The target was an HMA domain-containing protein from a Verrucomicrobiota bacterium, possibly one domain of the full protein: MKRTLFSIAVLLAFALAGCRREDVRTLTLELPGISPQETNKISAALSPYSGVKKDSFRWDFARGTLTLAYDSMQIAGANIRMAIEETGVRVVWPKKTEKRAGH

The starting binder was a nanobody (VHH): QVKLQESGGGLVQPGESLTLSCAVSVRDLEIIFLGWYRQAPGKQREMVASISKSGYTDYLDSVKGRFTVSRDNTKNTVKLQMNSLKPEDTAIYYCNANIRPGRTINAYWGQGTQVTVSS

Predicted structure:
Amino acid sequence: MKRTLFSIAVLLAFALAGCRREDVRTLTLELPGISPQETNKISAALSPYSGVKKDSFRWDFARGTLTLAYDSMQIAGANIRMAIEETGVRVVWPKKTEKRAGH
Amino acid sequence: QVKLQESGGGLVQPGESLTLSCAVSVRDLEIIFLGWYRQAPGKQREMVASISKSGYTDYLDSVKGRFTVSRDNTKNTVKLQMNSLKPEDTAIYYCNANIRPGRTINAYWGQGTQVTVSS
């Protein structure tokens, strides 16, 4: 009884603090000229990776970007970029994005 | 069955070098990515270096220019050359592999090797 109540309170506290996803990070990739047809190809390429949060994908076709969340303990951001490049989609490396996003 | 075995850790003084090595035992599976992560006491595990099958690399900013990752796809090994070591590099270093045994690509981890850089 006491352990069950304590465990529930601890789980609620961790859920509120995001403890389950403590290494989840956001990555924004520049995909010049990305089209809606290519989104399925990229989604399919990333779908096998358990560390990629598929429900987090945000597409911006005007800017040509994809923003996603991933668990950095299961996959590195560079690995995500390389997986997309293997589909034939051109990816601009984040160095330029980081300079512009330095705001 | 996937097994990762690190070696090469130890105690060194600042400015010295170490080479970490990791052998990945797999049967008829392609290793998609290999890499090194580290964890210092009380901190989260962080990516140090990653290398793709084709040889593309990425590094933690604080180790760029000092650390070099390489892989041998014939032997399924990954190495981390650590030069100009600093006390803040003190951590357990873990080998990591991304391998697809079925429908998903999963992360596999070694047991870790301790690197200690004394002040």

The site comprised a helical face of the target (A78, N79, M82) and loops at P48–S50 and M73–A76. The nanobody's CDR2 lay against the helix, CDR3 ran along the loops, and F33 of CDR1 bridged target Y49 and the helix. Framework residues covered target M73 and A76. Numbering is sequential along each chain and follows no antibody scheme. All complexes were modeled, and the binding outcomes drawn from them are predictions, not measurements. Each candidate was built on, and compared with, the best design so far, called the template.

## Candidate 1: S54→K

Binder S54, in CDR2, had no stable contact with the target. Computed binding went up with lysine, and this candidate became the template. K54 only grazed target E86 on the helix. Attraction between their opposite charges may have helped, although so marginal a contact is weak evidence.

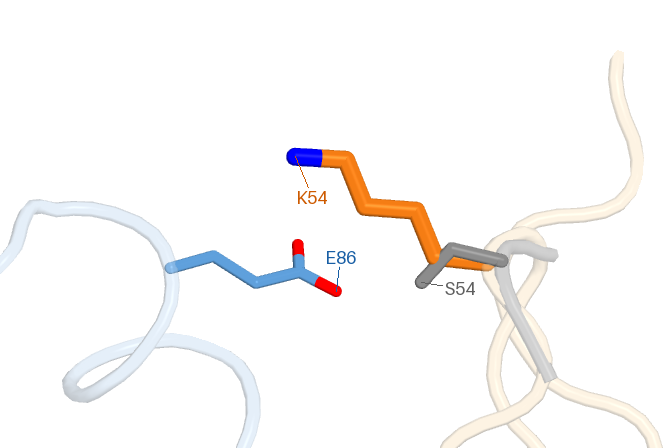
S54→K near target E86, with the old binder superposed on the new pose; the old side chain is gray, the new one orange and the target blue. Dashes in these pictures mark polar contacts in a single prediction; the text counts only contacts that most of the models share.

## Candidate 2: F33→L

Leucine replaced the CDR1 phenylalanine that rested against target Y49, N79 and M82. The mutation was predicted to weaken binding greatly and was discarded. The complex could not be modeled reliably. A smaller, branched side chain probably could not fill the space between loop and helix as the flat ring had.

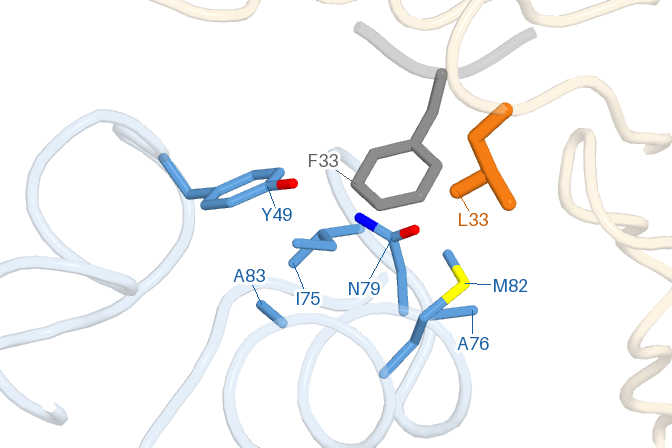
F33→L among target Y49, I75, A76, N79, M82 and A83.

## Candidate 3: R100→G

Binder R100, in CDR3, lay against P48 in a target loop. The glycine candidate came out behind in the prediction, so arginine stayed. G100 made no persistent contact with the target. Loss of packing against the proline, perhaps together with a more flexible CDR3, could account for the decline.

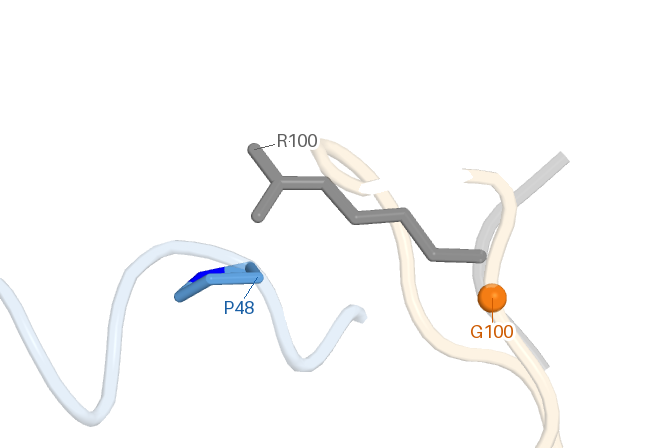
Binder R100→G beside target P48.

## Candidate 4: I105→H

I105 of CDR3 packed against target P48 and Y49, while its backbone hydrogen-bonded to target P48 and S50. With histidine, computed binding went down sharply, and the template was kept. No dependable pose emerged. A polar imidazole was probably a poor substitute for an aliphatic group against the proline and tyrosine rings.

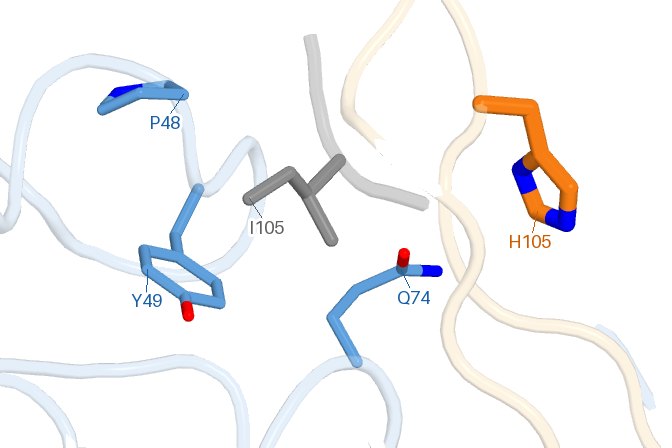
I105→H, superposed on the earlier design's pose, with target P48, Y49 and Q74.

## Candidate 5: I32→P

I32 of CDR1 made only glancing contact with target Y49. Proline was computed to be favorable and joined K54 in the template. P32 touched Y49 just as lightly, so the contacts did not explain the gain. Because proline restricts the backbone, it may have steadied CDR1 and the neighboring F33.

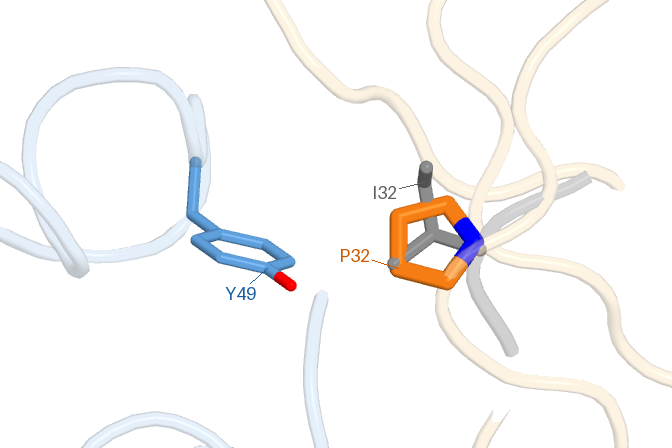
I32→P near target Y49.

## Candidate 6: I105→Y

Tyrosine replaced the CDR3 isoleucine that met the target's P48–S50 loop through packing and backbone hydrogen bonds. The candidate came out far behind in the prediction and was dropped. Y105 retained those contacts, but the pose shifted and binder N98 lost its hydrogen bond to target N79. The larger ring seemed to fit only at a cost elsewhere in the interface.

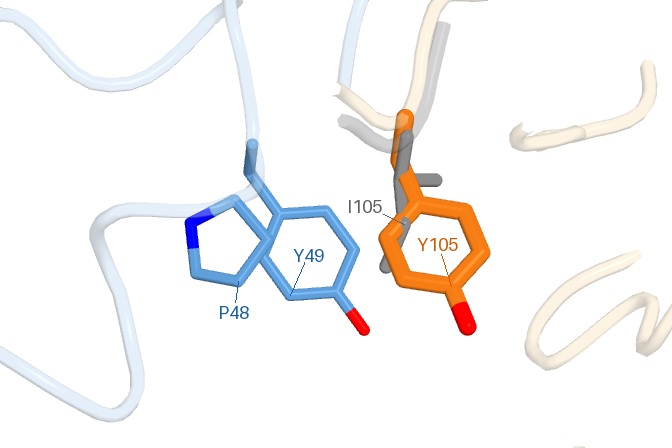
I105→Y with target P48 and Y49, the old binder superposed on the new pose.

## Candidate 7: S52→R

In the template, S52 of CDR2 hydrogen-bonded to target E86. Arginine was computed to be highly unfavorable and was not adopted. The model gave no trustworthy placement of the binder. Although arginine can pair with glutamate, there was probably too little room for it this close to the helix.

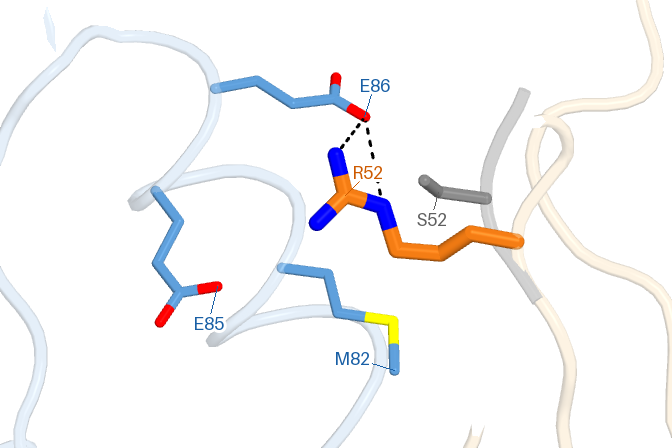
S52→R with target M82, E85 and E86.

## Candidate 8: N98→S

N98 of CDR3 linked a target loop to the helix by hydrogen-bonding to the Q74 backbone and to N79. Serine was predicted to weaken binding, and asparagine remained. S98 merely brushed Q74, presumably being too short to span both partners. New packing of binder M47 against target A78 evidently did not compensate.

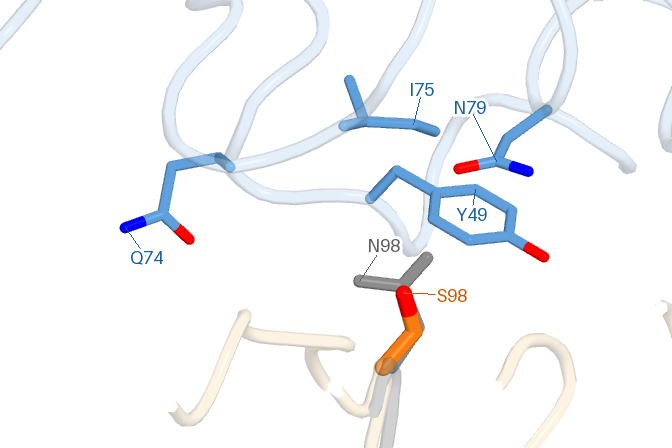
N98→S among target Y49, Q74, I75 and N79.

## Candidate 9: S52→Y

Tyrosine took the place of the CDR2 serine that bonded to target E86. Computed binding went down steeply, leaving the template unchanged. The pose was too uncertain to assign contacts. Tyrosine also carries a hydroxyl, but at the end of a large ring that likely crowded the helix.

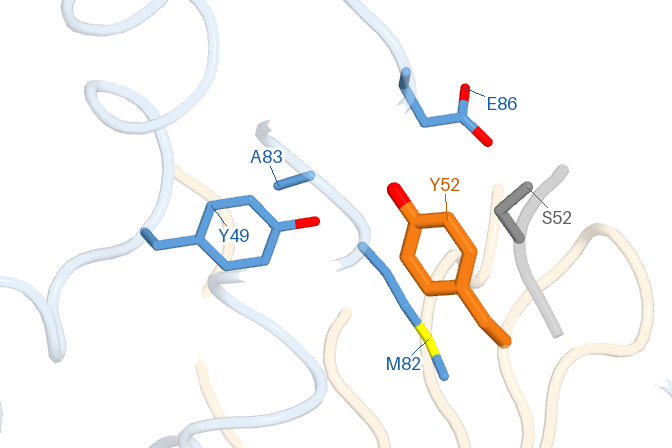
S52→Y with target Y49, M82, A83 and E86.

## Candidate 10: F33→L

Leucine was now placed next to P32, in a template where binder F33 contacted target Y49, N79, M82 and A83. The mutation was computed to be strongly unfavorable and was set aside. As with candidate 2, no reliable complex resulted, suggesting that the ring mattered whether isoleucine or proline preceded it.

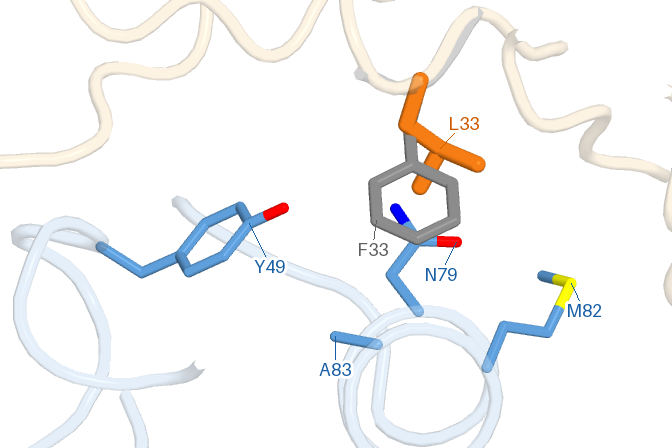
F33→L, superposed on the earlier design's pose, with target Y49, N79, M82 and A83.

## Candidate 11: S52→L

This mutation exchanged binder S52, the hydrogen-bond partner of target E86, for a nonpolar residue. It was predicted to weaken binding severely and was not retained. The binder could not be placed with confidence. Charged, aromatic and aliphatic replacements had now fared alike, pointing to a need for small size, the serine hydrogen bond, or both.

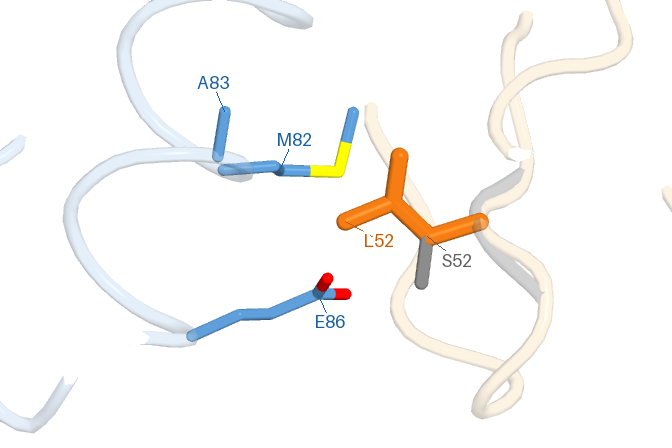
S52→L, superposed on the earlier design's pose, with target M82, A83 and E86.

## Candidate 12: I105→W

Tryptophan was introduced where binder I105 packed against target P48 and Y49 and paired with that loop's backbone. In the prediction it came out far behind, and isoleucine stayed. No credible pose was obtained. Together with histidine and tyrosine, this suggested that the position suited a compact aliphatic side chain better than an aromatic ring.

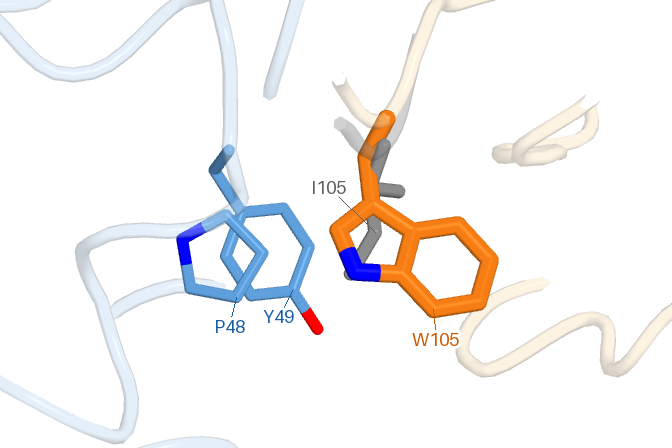
I105→W, superposed on the earlier design's pose, with target P48 and Y49.

## Candidate 13: S50→W

Binder S50, in CDR2, hydrogen-bonded to target N79. Tryptophan sent computed binding far down and was rejected. W50 packed against N79 without the hydrogen bond, and binder N98 lost its own bond to N79 as well. The indole probably covered the target amide while depriving it of polar partners, which is generally costly.

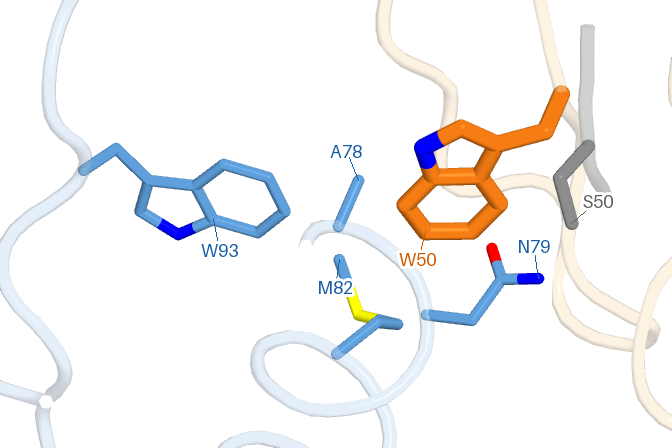
Binder S50→W with target A78, N79, M82 and W93.

## Candidate 14: F33→I

Isoleucine replaced the CDR1 ring seated against target Y49, N79, M82 and A83. Binding was predicted to weaken greatly, so the template stood. The modeled arrangement was unreliable, as it had been with leucine. Hydrophobicity alone appeared insufficient without the reach and flat shape of phenylalanine.

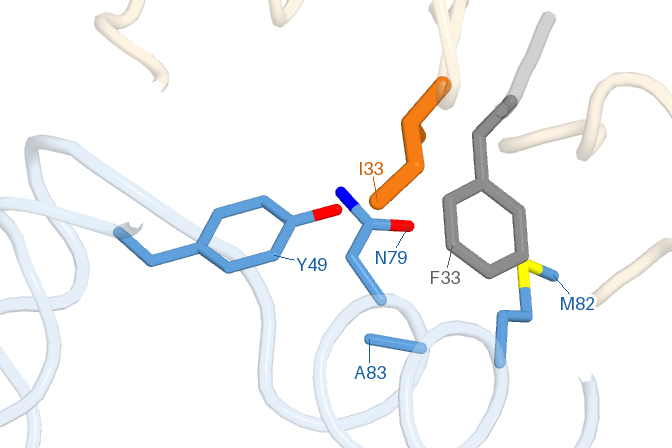
F33→I among target Y49, N79, M82 and A83.

## Candidate 15: F33→Y

This mutation added a hydroxyl to binder F33, between target Y49 and the helical residues N79, M82 and A83. It was computed to be very unfavorable, and phenylalanine was kept. Y33 still packed against Y49, N79 and M82, and it hydrogen-bonded to the backbone of N79 and A83. These contacts did not explain the loss. Burying a hydroxyl in a snug space may have cost more than the new bonds returned.

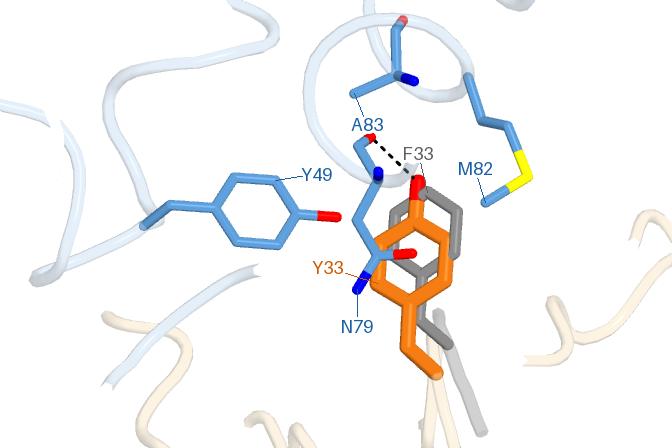
F33→Y among target Y49, N79, M82 and A83.

## Candidate 16: K54→H

In the current template, K54 of CDR2 rested against target E86. Computed binding went down with histidine, which was not carried forward. H54 also lay against E86, and binder D58 regained a salt bridge to target R81 seen in the starting design. The contacts thus offered no clear cause, though a rigid, mostly neutral ring may have suited the glutamate less well.

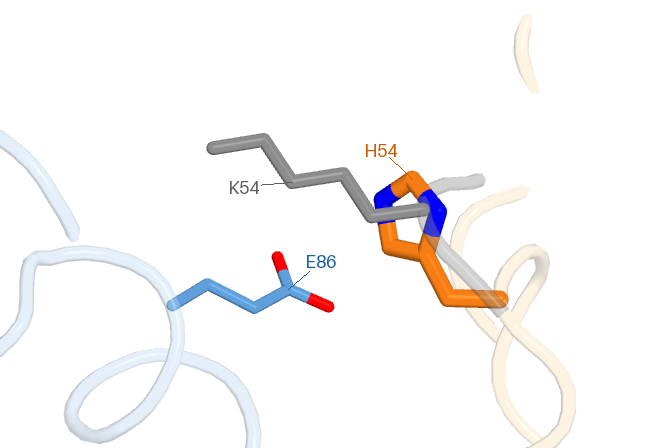
K54→H beside target E86.

## Candidate 17: D58→A

D58 of CDR2 packed against target A78 and W93. Alanine was predicted to strengthen binding and entered the template alongside P32 and K54. A58 contacted target M82 and W93, and framework K64 gained a contact with target E98. A methyl group probably suited these nonpolar neighbors better than a carboxylate that, in the preceding template, had no salt bridge.

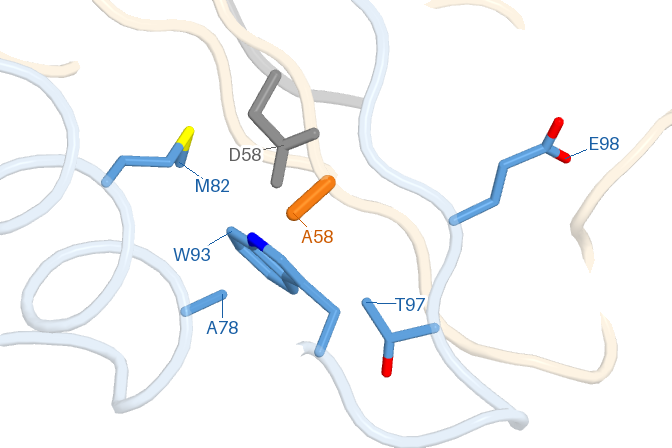
D58→A with target A78, M82, W93, T97 and E98.

## Candidate 18: K54→S

Binder K54, still against target E86, was returned to the original serine. Computed binding was essentially unchanged, and the template kept lysine. S54 hydrogen-bonded to E86, while the contact between binder K64 and target E98 disappeared. Serine had lacked that bond in the starting design, so the earlier advantage of lysine may have depended on the surrounding sequence and pose.

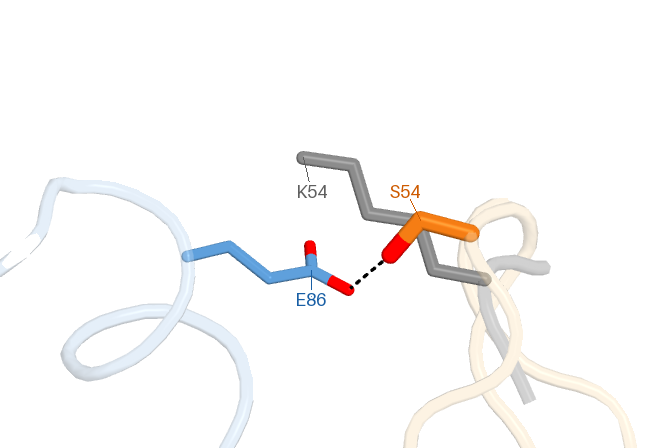
K54→S beside target E86.

## Final design and target preferences

The best design overall was candidate 17, which carried I32→P, S54→K and D58→A: QVKLQESGGGLVQPGESLTLSCAVSVRDLEIPFLGWYRQAPGKQREMVASISKKGYTAYLDSVKGRFTVSRDNTKNTVKLQMNSLKPEDTAIYYCNANIRPGRTINAYWGQGTQVTVSS

It came out far ahead of the starting nanobody in the prediction, and its interface was modeled with confidence.

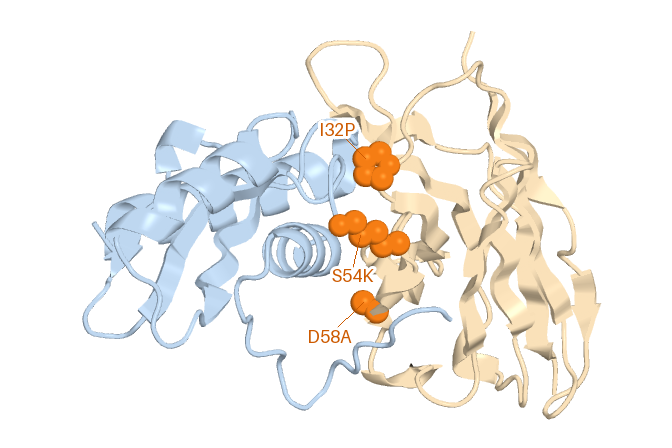
The final complex, with the target pale blue, the binder pale orange and the side chains that differ from the start as orange spheres.

The predictions favored a binder that held the target's helix and adjoining loops with closely fitted side chains. Nonpolar packing relied on phenylalanine at binder position 33, between target Y49 and the helix, and on isoleucine at 105, against target P48 and Y49. Arginine at binder position 100, also against P48, was preferred to glycine. Compact polar residues supplied the central hydrogen bonds: binder S50 and N98 to target N79, N98 to the target Q74 backbone, and binder S52 to target E86.

The computed gains came from around this core: proline at binder position 32, alanine at 58 facing target M82 and W93, and lysine at 54 near target E86, where serine did about as well in the final setting. In the binder, the predictions argued against aliphatic residues or tyrosine at 33, aromatic rings at 105, bulky side chains at 50 or 52, shortening N98 to serine, and histidine at 54.